The target was the HRDC domain protein of Leptospira interrogans, or possibly a single domain of it, with this sequence: MIQELKNFRDREARRRKWKKFMVLQNPVIVQIAKVMPETPEELSCVKGMGVAKVEKFGNDILRILEKWK

The starting design was a minibinder of 82 residues: PVEDIQDAVDALARLARRYPSGPALRLILHHLEQAEADVELTIEGMDEEEPRDRRWYRDRRALKRILRQVRVLIREARRALQ

Co-folded model of the target and the binder:
Amino acid sequence: MIQELKNFRDREARRRKWKKFMVLQNPVIVQIAKVMPETPEELSCVKGMGVAKVEKFGNDILRILEKWK
Amino acid sequence: PVEDIQDAVDALARLARRYPSGPALRLILHHLEQAEADVELTIEGMDEEEPRDRRWYRDRRALKRILRQVRVLIREARRALQ
Repeated sequence: MIQELKNFRDREARRRKWKKFMVLQNPVIVQIAKVMPETPEELSCVKGMGVAKVEKFGNDILRILEKWK
Repeated sequence: PVEDIQDAVDALARLARRYPSGPALRLILHHLEQAEADVELTIEGMDEEEPRDRRWYRDRRALKRILRQVRVLIREARRALQ
């Protein structure tokens, strides 16, 4: 699960030509995996998941987590 | 990426002025706190990076400005919600 979130983050960073920490920082990925949010609202409660990140990446993150339920 | 964070903080600032108290401001404060954490983690990641080019210095300066802005907005919102 954490590795799949990191793989997503790395793909998005490559696609956008962004640094990895501009997509999702490693501590945030770890916290997402621990919380296992099911909704964008729950995801927005993870420290460091600001409105911009939830808007851009929230649906993809939640789809990844759904695979592990 | 920095421009999107600035846009989000600017929108939250406008909403905080429009809703200067109550449950709406509490929700705005939550999102300001998340923006602060996002910016802090981003700067931390940048400070571990090498090499540092013109884009790095531009982005770090902008993020530091955003961090100051968001911290002011947080203090004001917390005071208003007392």

The site on the target combined helical and loop segments. Helices supplied Phe21, Met22, Pro27, Val28, Ser44, Cys45, Val51, Ala52, Lys53 and Lys56, while loops supplied Trp18, Lys19, Gln25 and the stretch from Val46 through Lys47, Gly48 and Met49 to Gly50. Nonpolar side chains thus lay among several positively charged lysines.

All structures and outcomes described here were predictions, with no affinity measurements behind them. A script chose each swap and applied it to the working design, meaning the best design up to that point. At first this was the starting sequence, which could not be placed on the target with confidence.

The first variant, T42A, was inferior to the starting design by the score. The swap took a hydroxyl and a methyl group from a side chain in the binder's second helix. Neither version had a reliable position on the target, so the loss could not be traced to a particular contact.

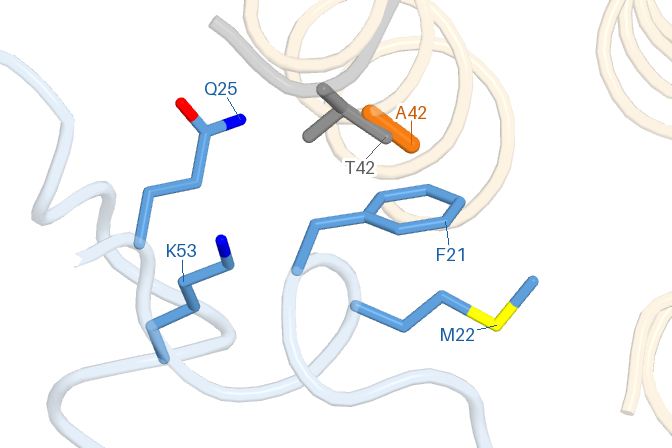
The T42A swap, with the old side chain in gray, the new one in orange, and target residues Phe21, Met22, Gln25 and Lys53 in blue. Dashes in these pictures mark polar contacts in a single prediction; some don't hold up in repeat predictions, and the text doesn't count them.

Q34P, also in the second helix, was predicted to destabilize the complex. The binding mode was uncertain before and after. Proline lacks the amide hydrogen that helical hydrogen bonding requires, so a disturbed helix was a plausible cause.

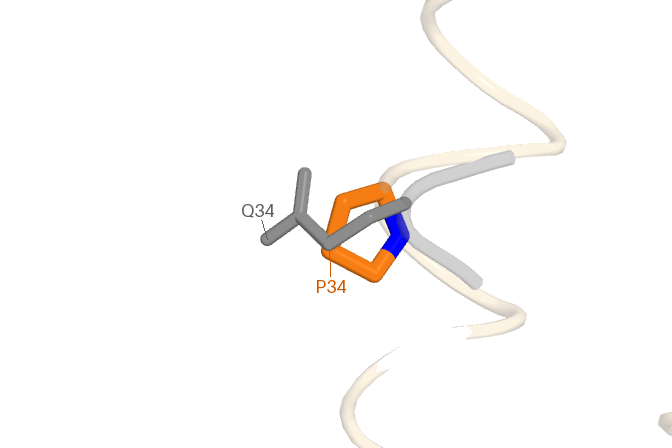
Q34P, with the old binder laid onto the new pose and no target residue near enough to draw.

The swap D38E was computed to be unfavorable. It kept the negative charge at this second-helix position and lengthened the side chain by a methylene group. With neither form docked convincingly, the contacts offered no explanation.

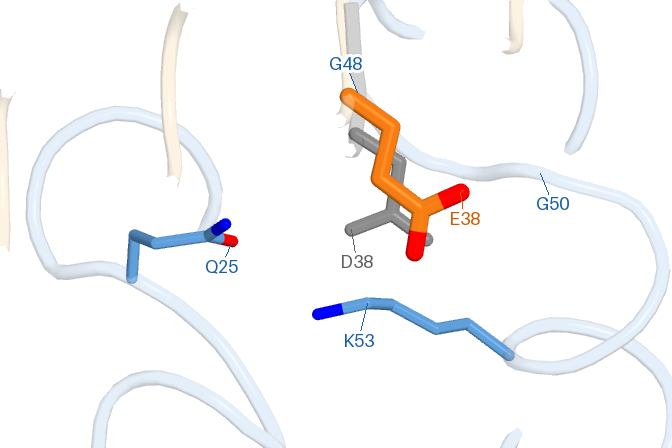
D38E beside target residues Gln25, Gly48, Gly50 and Lys53.

With G45N, the design was expected to be a weaker binder. A polar amide now stood where the second helix had carried no side chain, but the binder's placement remained as doubtful as before, and no partner could be assigned to the new group.

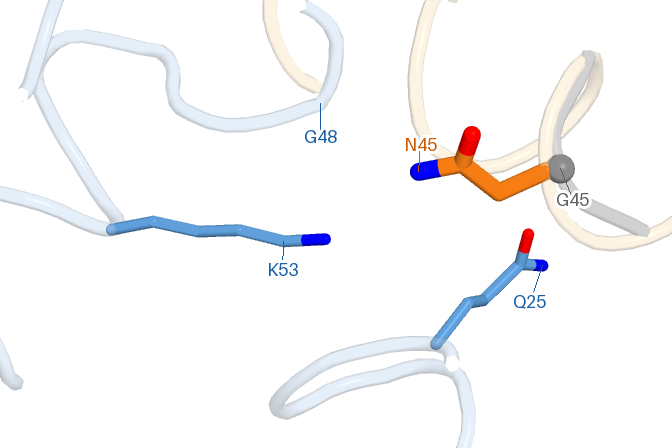
G45N with target residues Gln25, Gly48 and Lys53, the old binder superimposed on the new pose.

Q34E returned to binder position 34 and was inferior by the score. Glutamate is close to glutamine in shape, but it is charged and its side chain cannot donate a hydrogen bond. Which difference mattered was unclear, since neither model of the complex was dependable.

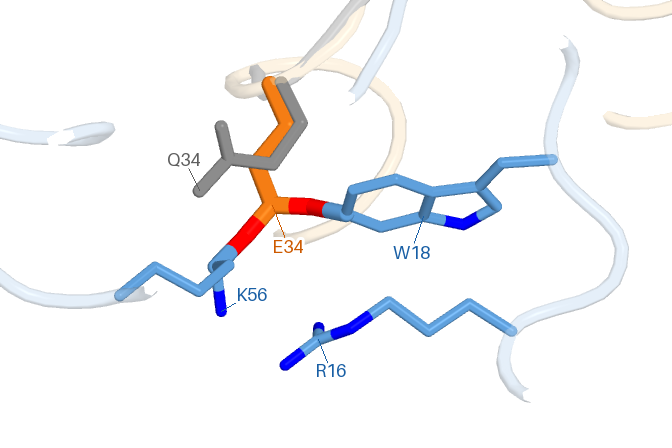
Q34E with target residues Arg16, Trp18 and Lys56, the old binder overlaid on the new pose.

The L41A variant was predicted to form a less stable complex. Shortening this second-helix leucine removed nonpolar surface that might have served either the binder's fold or an interface, and the uncertain docking could not distinguish the two.

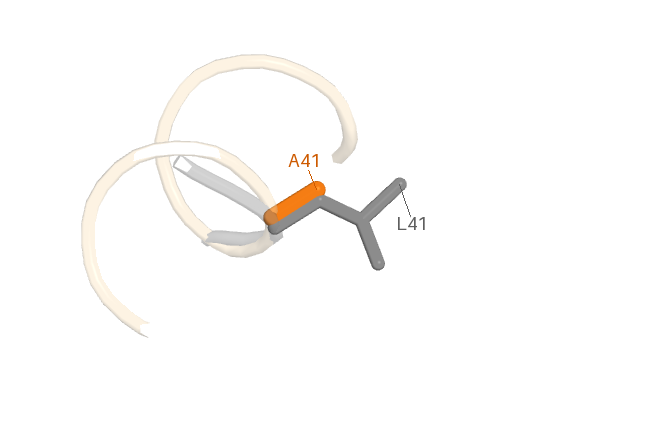
L41A after the old binder was laid onto the new pose, with no target residue within drawing range.

At the binder's amino terminus, P1S was computed to be unfavorable. A rigid, nonpolar ring gave way to a small and more flexible polar residue. Neither had contacts that could be trusted.

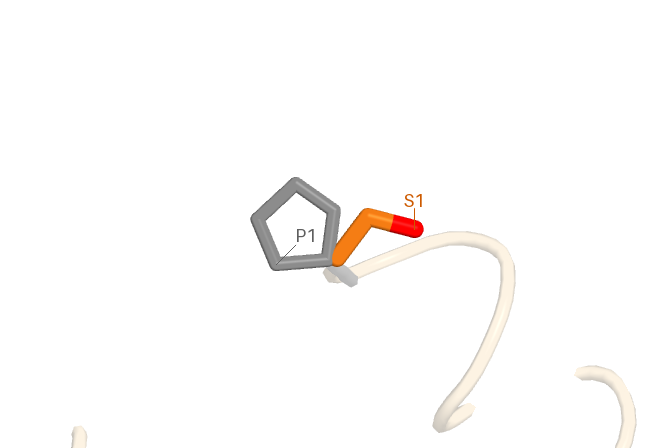
P1S, with the old binder superimposed on the new pose and no target residue close enough to show.

G45Q was expected to weaken binding. Like asparagine before it, glutamine put an amide at binder position 45, this time with a longer reach, and the binder still found no definite seat on the target.

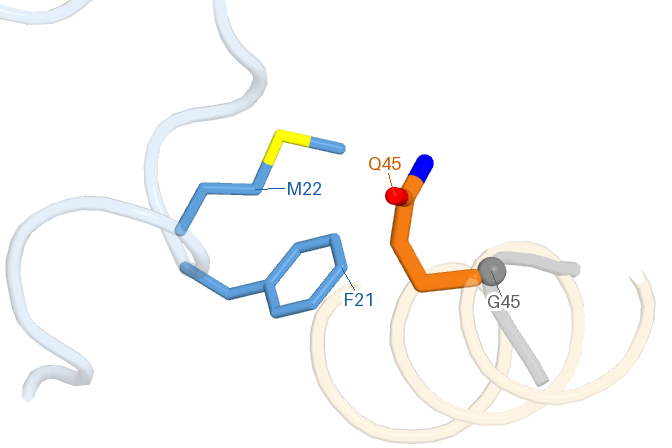
G45Q near target residues Phe21 and Met22, with the old binder laid onto the new pose.

One residue further along the second helix, M46D proved inferior by the score. Aspartate is short, charged and a poorer helix former than methionine. Any of these properties could have contributed, as the binding geometry was unresolved in both designs.

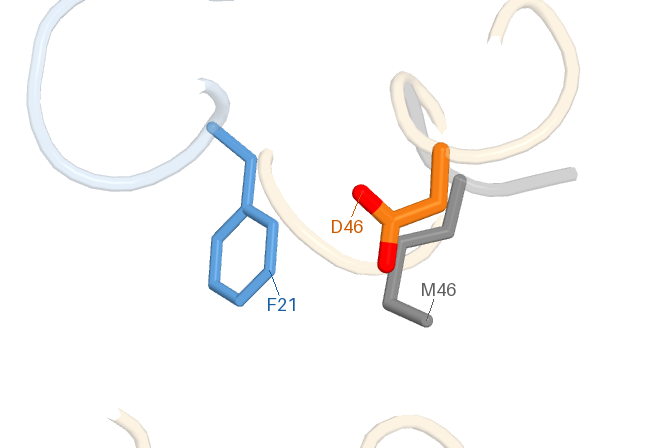
M46D and target residue Phe21, with the old binder overlaid on the new pose.

D38Y was predicted to destabilize the complex. It exchanged a small carboxylate for a large aromatic ring without settling the binder's orientation. Both replacements for Asp38 had been larger than the original, which hinted at a preference for a short side chain.

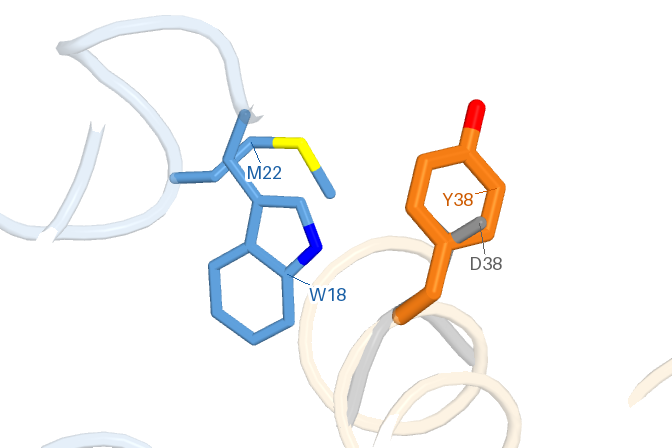
D38Y with target residues Trp18 and Met22, the old binder superimposed on the new pose.

The variant carrying P1V was expected to be a weaker binder. Valine preserved the nonpolar character that serine had lacked, so the proline ring itself may have mattered, although no reliable interface was available to support this. The starting sequence remained the working design.

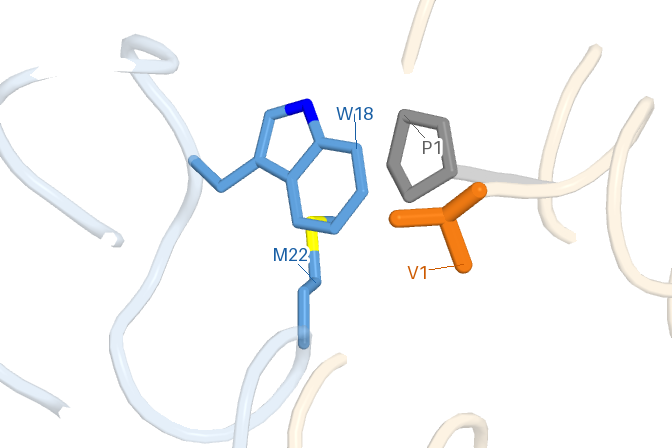
P1V alongside target residues Trp18 and Met22.

A8E, in the binder's first helix, was predicted to stabilize the complex greatly. Whereas the alanine design had no well-defined placement, the new glutamate formed hydrogen bonds to the backbone of target Val51 and Ala52 and rested against Val51. These residues begin a target helix, where backbone NH groups lack their usual partners and the helix dipole favors negative charge. The carboxylate probably capped this helix end and so anchored the binder. The variant became the working design.

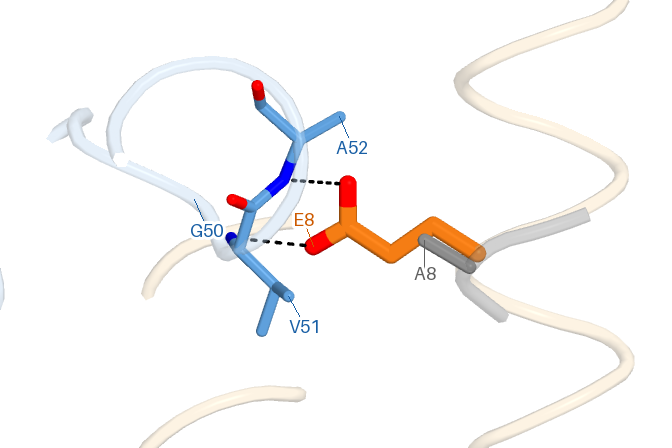
A8E with target residues Gly50, Val51 and Ala52.

On this new background, Q34T was computed to be highly unfavorable. Binder Gln34 had been hydrogen bonded to the backbone of target Ser44 and Gly48 and had lain against Lys47. With threonine, the complex could no longer be modelled with confidence. The short, branched side chain presumably could not reach the backbone groups that the glutamine amide had bridged, and Gln34 was retained.

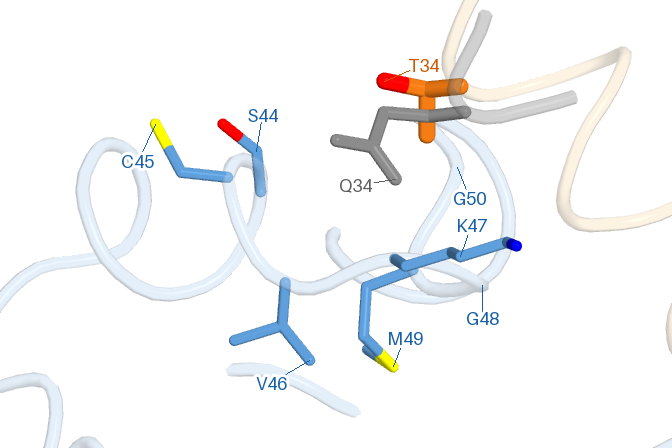
Q34T and the target segment from Ser44 to Gly50.

P51V, in a binder loop, was superior by the score. Neither the proline nor the valine made persistent contact with the target, so the interface did not explain the gain. An indirect effect on the loop's conformation was possible. The swap joined A8E in the working design.

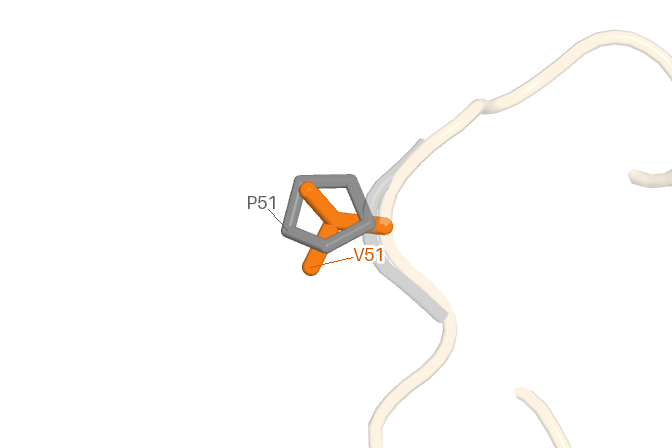
P51V, with no target residue close enough to be drawn.

The G45A variant was expected to be a much stronger binder. Gly45 had only grazed target Phe21, whereas alanine packed against it. A methyl group offers an aromatic ring some nonpolar surface, and alanine also favors a helix more than glycine does, so both effects may have contributed. The earlier losses with asparagine and glutamine were consistent with a preference for a small nonpolar residue, although those swaps had been made before the binder had a defined position. Ala45 was carried forward.

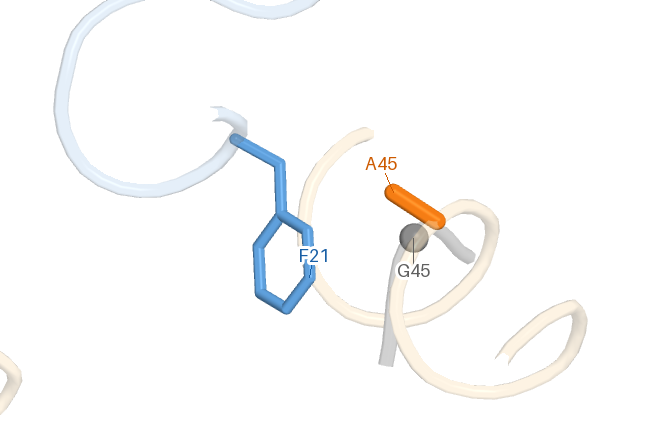
G45A next to target residue Phe21.

E8Q was predicted to destabilize the complex severely. Binder Glu8 had nestled against target Gly50 and Val51 while hydrogen bonding to the backbone of Val51 and Ala52, but glutamine made only glancing contact with the latter pair. Elsewhere, binder Thr42 lost its packing against target Met22. Because glutamate and glutamine are nearly the same size, the result suggested that the charged carboxylate was what suited this helix end. The working design kept Glu8.

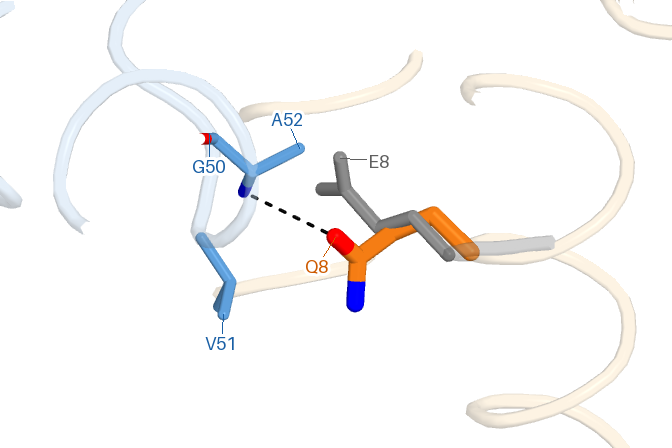
E8Q with target residues Gly50, Val51 and Ala52.

A37Y, in the second helix, was far inferior by the score. The binder's alanine had sat against target Lys47, and with tyrosine in its place no dependable binding mode remained. The helix probably approached the target loop too closely here to admit an aromatic ring, and the swap was discarded.

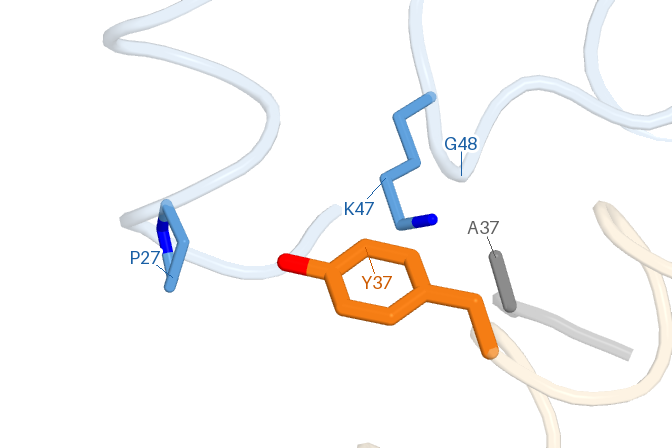
A37Y among target residues Pro27, Lys47 and Gly48.

The best design overall carried A8E, G45A and P51V. It was far superior to the start by the score, and its interface was predicted with confidence. Its sequence was: PVEDIQDEVDALARLARRYPSGPALRLILHHLEQAEADVELTIEAMDEEEVRDRRWYRDRRALKRILRQVRVLIREARRALQ

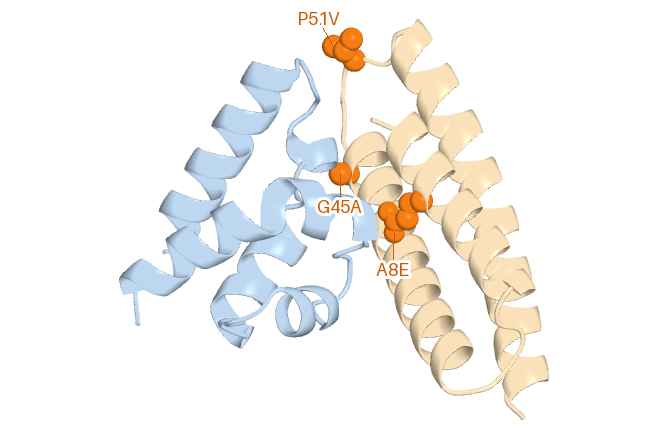
The whole final complex, with the target in pale blue, the binder in pale orange, and the side chains that differ from the start as orange spheres.

Taken together, the predictions favored a binder that engaged both the target's exposed backbone and its nonpolar patch. The clearest preference was for glutamate at binder position 8, facing the start of the target helix at Val51 and Ala52, where alanine and glutamine were both computed to be far less favorable. Along the adjoining target loop, they favored glutamine at position 34, which in the final model bonded to the backbone of Gly48, and a small residue at position 37 against Lys47. At target Phe21 they favored alanine at position 45, flanked by binder Thr42, Met46 and Glu49, which packed against the same residue. Valine was preferred to proline at binder position 51, with no steady contact to account for it.

Other positions contributed to the modelled interface, though their roles were less directly tested. Binder Asp38 and Thr42 hydrogen bonded to target Gln25, binder Leu41 lay against Gln25 and Pro27, and binder Pro1 met Trp18 and Met22. Every swap at these positions was computed to be unfavorable, but only in the poorly docked starting design. The binder's Asp4, Asp38 and Glu49 formed salt bridges with target Lys56, Lys53 and Lys19, respectively, suggesting that acidic side chains suited this lysine-rich surface. Binder His30 touched target Ser44 and Cys45, and His31 touched target Val51, but neither histidine was varied.

The changes that the predictions argued most strongly against were removing the charge at binder position 8, shortening Gln34 to threonine and placing a bulky ring at position 37. What they favored was a carboxylate at the target's helix end, a long amide reaching its loop backbone, and small nonpolar side chains where the binder's second helix passed close to Lys47 and Phe21.